Q: The target is a bacterial DUF402 domain-containing protein: MTNLTLYRKRIIPDECILLKDDLILSCDEEHIITTWKALRPKKDLHHGSSCYFLKEGFKVSKFCRKDDSLLYWYCDIVDFDSHPYENTLIVTDLLADVIIYPDGFVKVVDLNELVTALESRSISLDILKSSLLRLDRLLQIIYSGHFDSLKAYIES

The starting design is a 64-residue minibinder: SGEEDFRGHIKEVFRVIMKDLGITAAEFKAEMAELEREKPEKSSSIRMFQTIADEVEEQARRAQ

Folding the sequences together gives this model.
Amino acid sequence: MTNLTLYRKRIIPDECILLKDDLILSCDEEHIITTWKALRPKKDLHHGSSCYFLKEGFKVSKFCRKDDSLLYWYCDIVDFDSHPYENTLIVTDLLADVIIYPDGFVKVVDLNELVTALESRSISLDILKSSLLRLDRLLQIIYSGHFDSLKAYIES
Amino acid sequence: SGEEDFRGHIKEVFRVIMKDLGITAAEFKAEMAELEREKPEKSSSIRMFQTIADEVEEQARRAQ
């Protein structure tokens, strides 16, 4: 099992957090699969699992309550910064996030954070353009009825 | 329809980008044309983005 070091980087707020307690279940050139407990107390969110889609540029997470019931699916558009000699991956949240509720309702959230990042020039226009293509791809998978193919990495 | 819901999400993102940052549809479409030259295999999505940018600008104009 590799000892990959994972960081979660956000632009708003500006932070970079070592995910020292995330358990890496699987890691290859296309996917990283993890399980974790919530870093901060939030009502109802207790733990989850994530799949990092390294080629697609998004992350899909299952958010769970303490009794392991589904809260919702949380999807991020992300950038990957690999430092292989340090066995380190920095994952930066880029755009608004996509939530899929248990009843199938889909919602795009955190658009105000996107605006703030663009106004502060914390995201380049080139990154914005590529991120829009990744968001388009993610939404196409969801709305074509193929989200189960993304979930399978976590729910097999 | 699922296509209208999908398109609606993209439109909401564009509404936020264009309104709050003051980017015109023409400016946005010029960036999309450059992206299409880089990634011609994404032409279908990029043309949809250009159409949505025009719709967002038109709807903002009507709401004034």
């Amino acid at each position: 099992m590799t000892n990959l070091t994972l960081y979660r980087k956000r632009i708003i707020p500006d932070e970079c957090i070592l995910l020292k307690d995330d358990l890496i279940l699987s890691c290859d050139e296309e996917h990283i699969i993890t399980t974790w407990k919530a870093l901060r107390p939030k009502k109802d969110l207790h733990h989850g699992s994530s799949c990092y889609f390294l080629k697609e540029g998004f992350k899909v997470s299952k958010f769970c309550r303490k009794d392991d019931s589904l809260l919702y699916w949380y999807c991020d558009i992300v950038d990957f910064d690999s430092h292989p000699y340090e066995n380190t991956l920095i994952v930066t949240d880029l755009l608004a996030d996509v939530i899929i509720y248990p009843d199938g309702f889909v919602k795009v959230v955190d658009l105000n954070e996107l605006v703030t990042a663009l106004e502060s020039r914390s995201i380049s226009l080139d990154i914005l353009k590529s991120s829009l293509l990744r968001l388009d791809r993610l939404l196409q998978i969801i709305y074509s009825g193929h989200f189960d193919s993304l979930k399978a990495y976590i729910e097999s | 329809s699922g296509e209208e819901d999908f398109r609606g999400h993209i439109k909401e993102v564009f509404r936020v980008i264009m309104k709050d940052l003051g980017i015109t549809a023409a400016e946005f479409k010029a960036e999309m044309a450059e992206l299409e030259r880089e990634k011609p295999e994404k032409s279908s999505s990029i043309r949809m983005f250009q159409t949505i940018a025009d719709e967002v600008e038109e709807q903002a104009r009507r709401a004034q």

Where do they meet?

A: All structures and effects here come from computation, with no experimental measurement. The site is mostly helical, with target leucines such as L111, L118, L128, L132 and L139 lying among the more polar E119, K129, D136, Q140 and Y143. The binder's first helix runs from target Y143 to E119, while its second and third helices cover the stretch around K129, L133 and D136.

Q: What happens in the first round, with E31D in the binder's second helix?

A: It is predicted to be very harmful. Binder E31 rests against target L125 and forms a salt bridge with K129, whereas the variant cannot be placed reliably on the target. Aspartate keeps the charge but is one carbon shorter, so reach may matter.

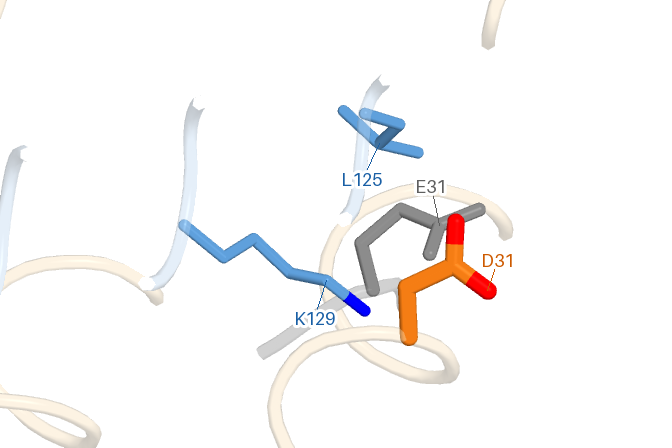
E31D beside target L125 and K129, with the old side chain in gray, the new one in orange and target residues in blue. In every panel, a dashed line is a polar contact in that particular model; only those that persist from model to model count as bonds in the text.

Q: And reversing that charge with E31R?

A: Predicted affinity falls sharply from the start, and no dependable binding arrangement emerges. Arginine cannot replace the salt bridge and would probably repel target K129.

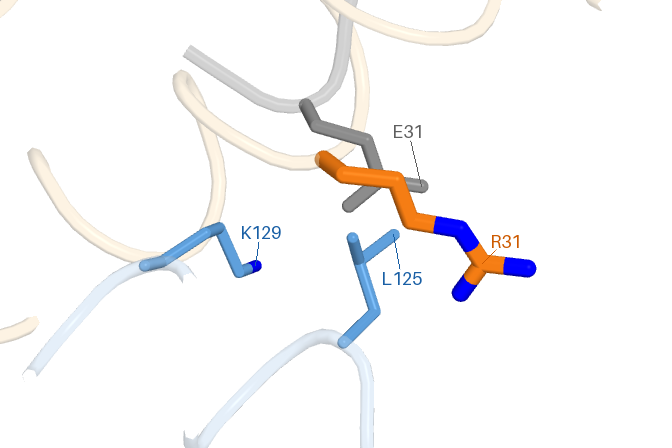
E31R with target L125 and K129.

Q: What about I17T, in the first helix?

A: The predicted effect is strongly negative. Binder I17 lies against target L114 and L128, and with threonine the binder's placement becomes uncertain. A smaller, polar side chain likely suits these leucines poorly.

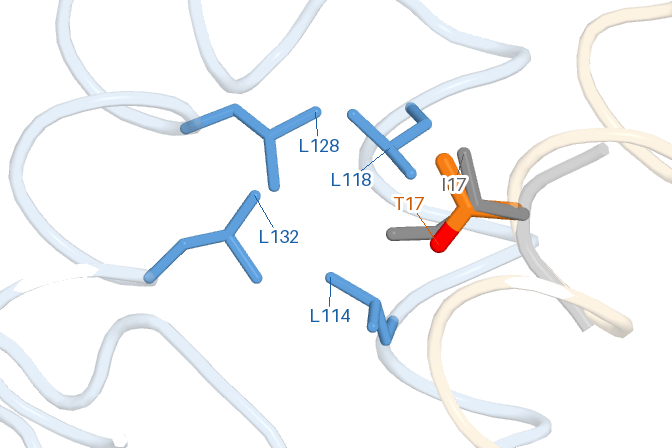
I17T overlaid on the earlier design's pose, with target L114, L118, L128 and L132.

Q: How does an aromatic substitution, E31F, fare?

A: Predicted affinity drops steeply, leaving no trustworthy model of the complex. Phenylalanine could in principle touch target L125, but it cannot form a salt bridge with K129. Together, these substitutions suggest that the position needs both glutamate's charge and its length.

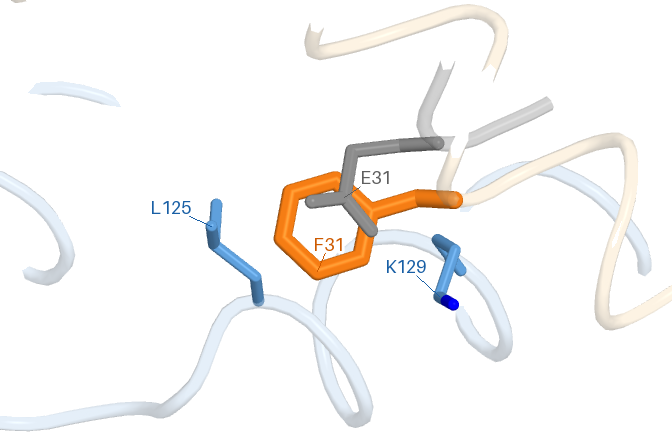
E31F near target L125 and K129.

Q: What does L21R do in the first helix?

A: It is predicted to be highly harmful. Binder L21 sits against target L118 and E119, but the arginine variant has no reliable position. Any attraction to E119 apparently fails to make up for losing leucine's nonpolar fit.

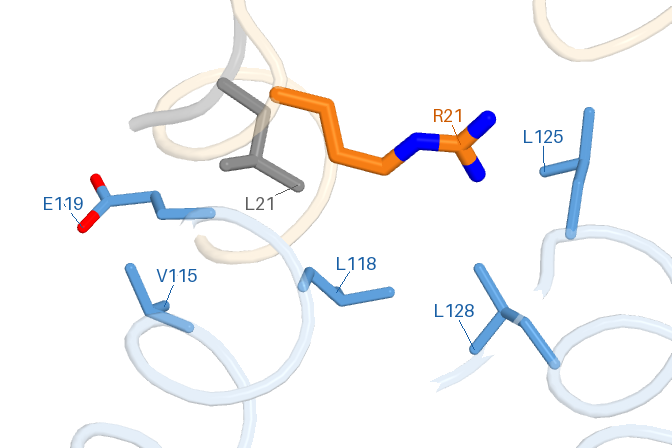
L21R laid onto the earlier design's pose, with target V115, L118, E119, L125 and L128.

Q: And V56L, in the third helix?

A: The predicted effect is large and negative. Binder V56 has no consistent contact with the target, yet the variant loses a credible binding mode. The contacts do not explain this, though the larger leucine might disturb the binder's own packing.

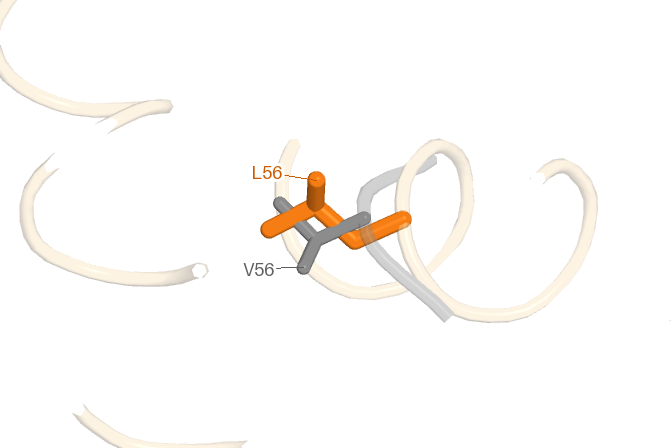
V56L superimposed on the earlier design's pose, with no target residue near enough to draw.

Q: What comes of L21K?

A: Predicted affinity falls far below that of the start, which remains the current lead. As with arginine, the docking is too uncertain to assign new contacts. Both results suggest that a long, positive side chain is a poor replacement for leucine beside target L118.

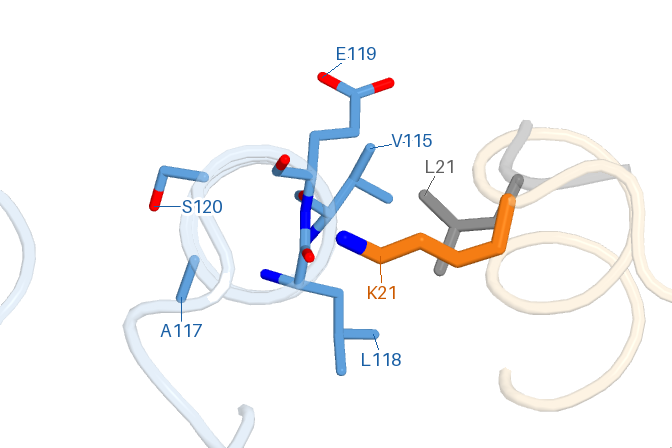
L21K overlaid on the earlier design's pose, with target V115, A117, L118, E119 and S120.

Q: How about D5K, early in the first helix?

A: Predicted affinity rises greatly, and this variant becomes the current lead. Binder residue 5 leans on target Y143 both before and after, while binder I10 loses its contact with target L135, so the contacts offer no clear explanation. Lysine's longer chain may suit the aromatic ring, or it may ease repulsion within the binder's acidic N-terminal stretch.

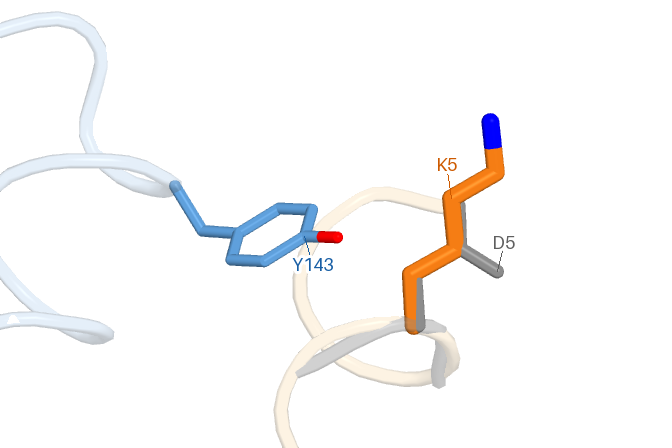
D5K next to target Y143.

Q: With K5 carried forward, what does I17V do?

A: This substitution is predicted to be very harmful. Where isoleucine fits against target L114 and L128, valine only grazes those two and L118. Binder S45 also loses a hydrogen bond to target Q140. Valine and threonine are both smaller than isoleucine, so this position seems to need bulk as well as nonpolar character.

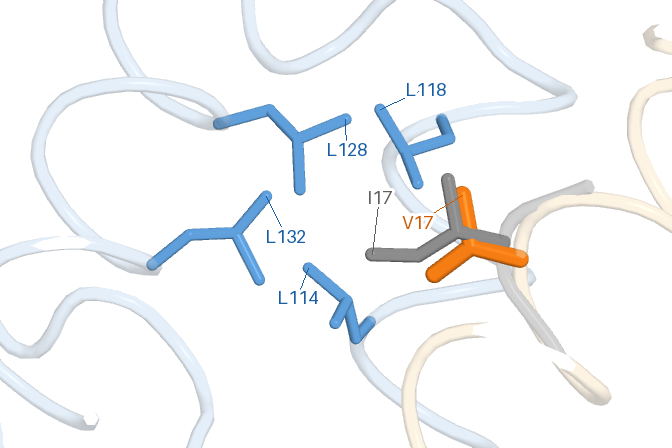
I17V among target L114, L118, L128 and L132.

Q: And E34D, in the second helix?

A: The predicted effect is strongly negative. Either side chain merely brushes target K129, so the cause is not evident at the interface. Aspartate favors helices less than glutamate does, which might unsettle the helix carrying binder E31.

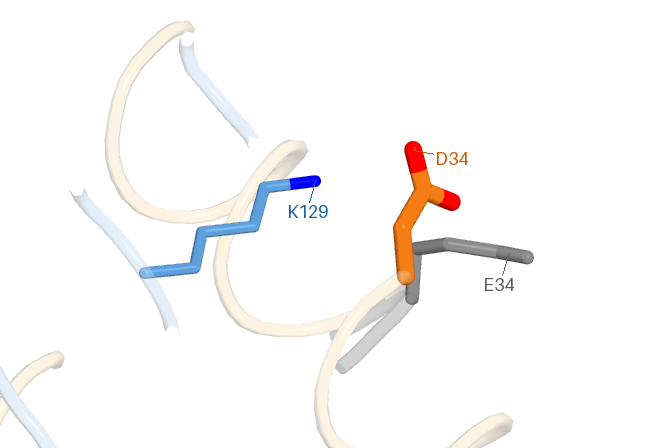
E34D with target K129.

Q: What happens with K39Y, in the binder's loop?

A: Predicted affinity falls, though less severely. Both lysine and tyrosine touch target L133, so the contacts leave the difference unexplained. A rigid ring may fit there less easily than a flexible chain.

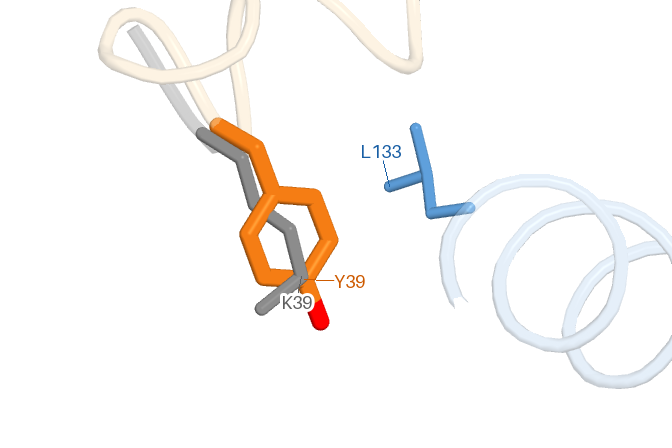
K39Y beside target L133.

Q: How does the round with F6Y, in the first helix, turn out?

A: It is predicted to be helpful, and Y6 joins K5 in the current lead. The ring keeps its contacts with target L139, Q140 and Y143, and the residue now forms hydrogen bonds to D136 and Q140. Elsewhere, binder I10 reaches target D136, and binder D20 gains a hydrogen bond to the backbone of target E119. Tyrosine probably suits this spot because its hydroxyl serves the polar neighbors while its ring still covers the nonpolar surface.

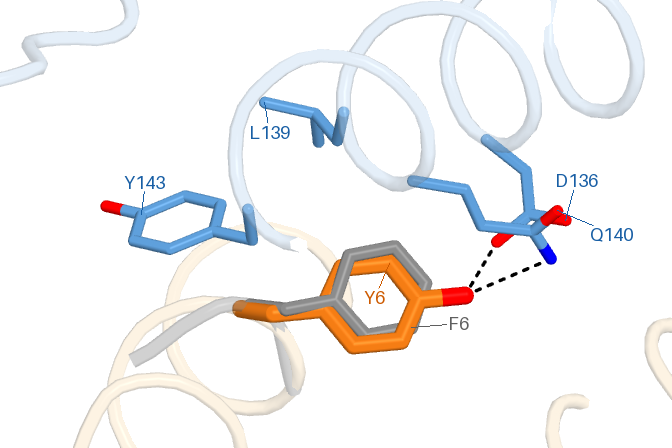
F6Y with target D136, L139, Q140 and Y143.

Q: What about S45D, in the third helix?

A: It is predicted to be harmless but brings no clear gain, so the current lead keeps serine. Binder S45 hydrogen-bonds to target D136 and Q140, whereas aspartate keeps only the Q140 bond and puts a negative charge near D136. Binder Y6 gains packing against D136, but binder I10, D20 and E31 respectively lose the L139 contact, the E119 backbone bond and packing against K129. Why these losses cost so little is unclear.

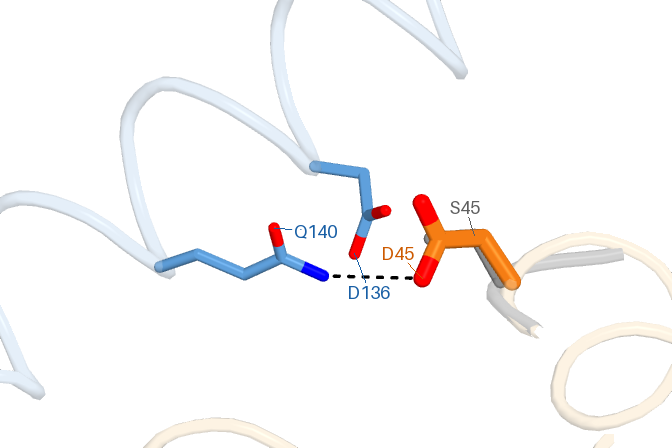
S45D near target D136 and Q140.

Q: And D20A, in the first helix?

A: The predicted effect is positive, and A20 enters the current lead. Aspartate touches target V115, L118 and E119 and bonds to the E119 backbone, but it also holds its charge close to that acidic side chain. Alanine keeps just the V115 and L118 contacts. Binder Y6 also settles against target D136, while binder E31 loses packing against target K129. Relief from repulsion plausibly outweighs the lost hydrogen bond.

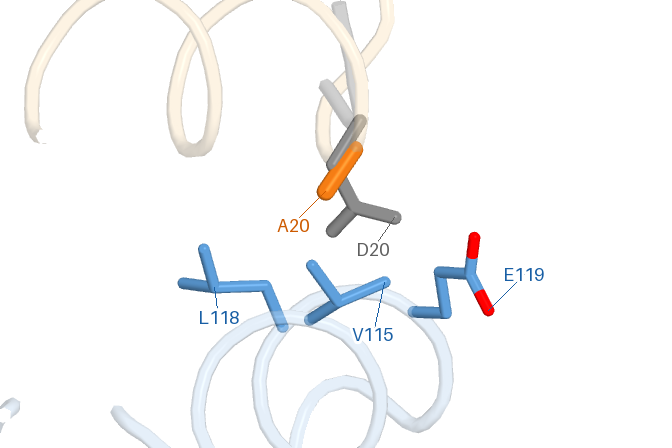
D20A with target V115, L118 and E119.

Q: What does F49N do in the third helix?

A: Predicted affinity falls sharply. Binder F49 spans target L132, L133 and D136, and with asparagine there is no convincing placement of the binder. A small amide presumably cannot cover those leucines as the ring does.

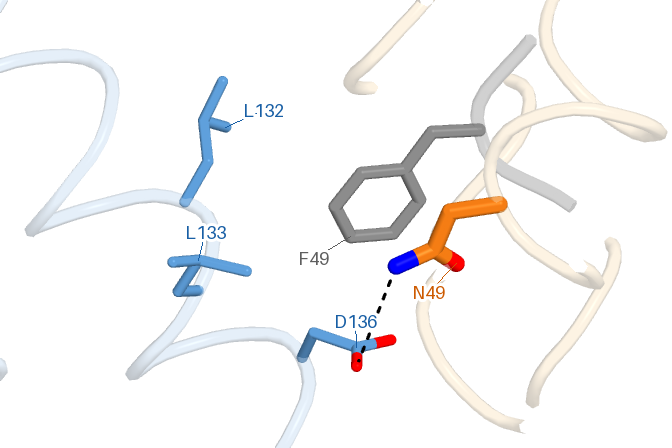
F49N beside target L132, L133 and D136.

Q: And Q59E, further along that helix?

A: The predicted effect is about neutral, and the current lead stays as it is. Neither residue makes lasting contact with the target, which may be why the added charge matters little.

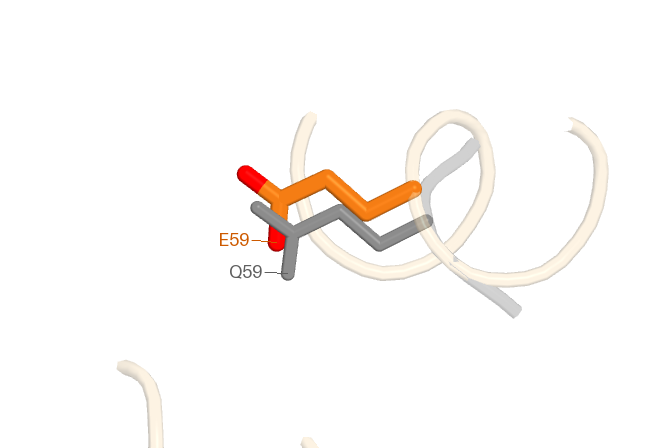
Q59E, with no target residue close enough to show.

Q: Which design ranks highest overall?

A: The one carrying D5K, F6Y and D20A: SGEEKYRGHIKEVFRVIMKALGITAAEFKAEMAELEREKPEKSSSIRMFQTIADEVEEQARRAQ

Its interface is modelled with confidence, and its predicted affinity is far above that of the start.

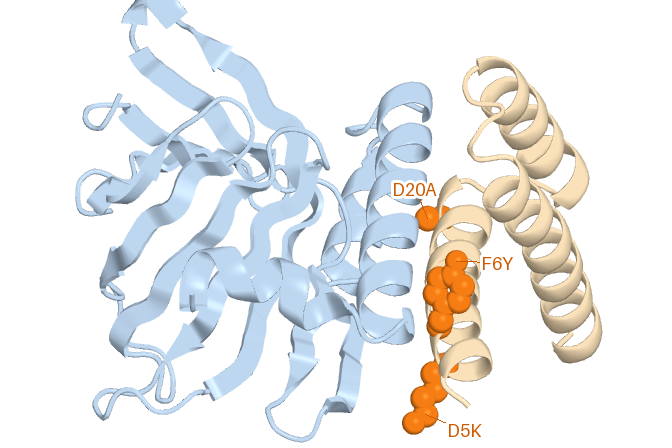
The whole final complex, with the target pale blue, the binder pale orange and the side chains changed by D5K, F6Y and D20A as orange spheres.

Q: So what does this target want from a binder?

A: The predictions favor nonpolar side chains that fully cover the target's leucines: binder I17 against L118, L128 and L132, binder L21 against L118, and binder F49 across L132 and L133. Binder H9, I10, V13, F14, V16 and L35 also line the modelled interface, though no substitution tests them.

Around that core, they favor glutamate at binder position 31 to pair with target K129, tyrosine at 6 to hydrogen-bond with D136 and Q140, lysine over aspartate at 5 beside Y143, and alanine over aspartate at 20 near E119. Position 45 tolerates serine or aspartate, and 59 glutamine or glutamate.

They argue against shrinking binder residue 17, putting a positive charge at 21, shortening or removing the acid at 31, and placing a small polar residue at 49 or tyrosine at 39. Even conservative substitutions with little or no target contact, as at 34 and 56, can carry a large predicted cost.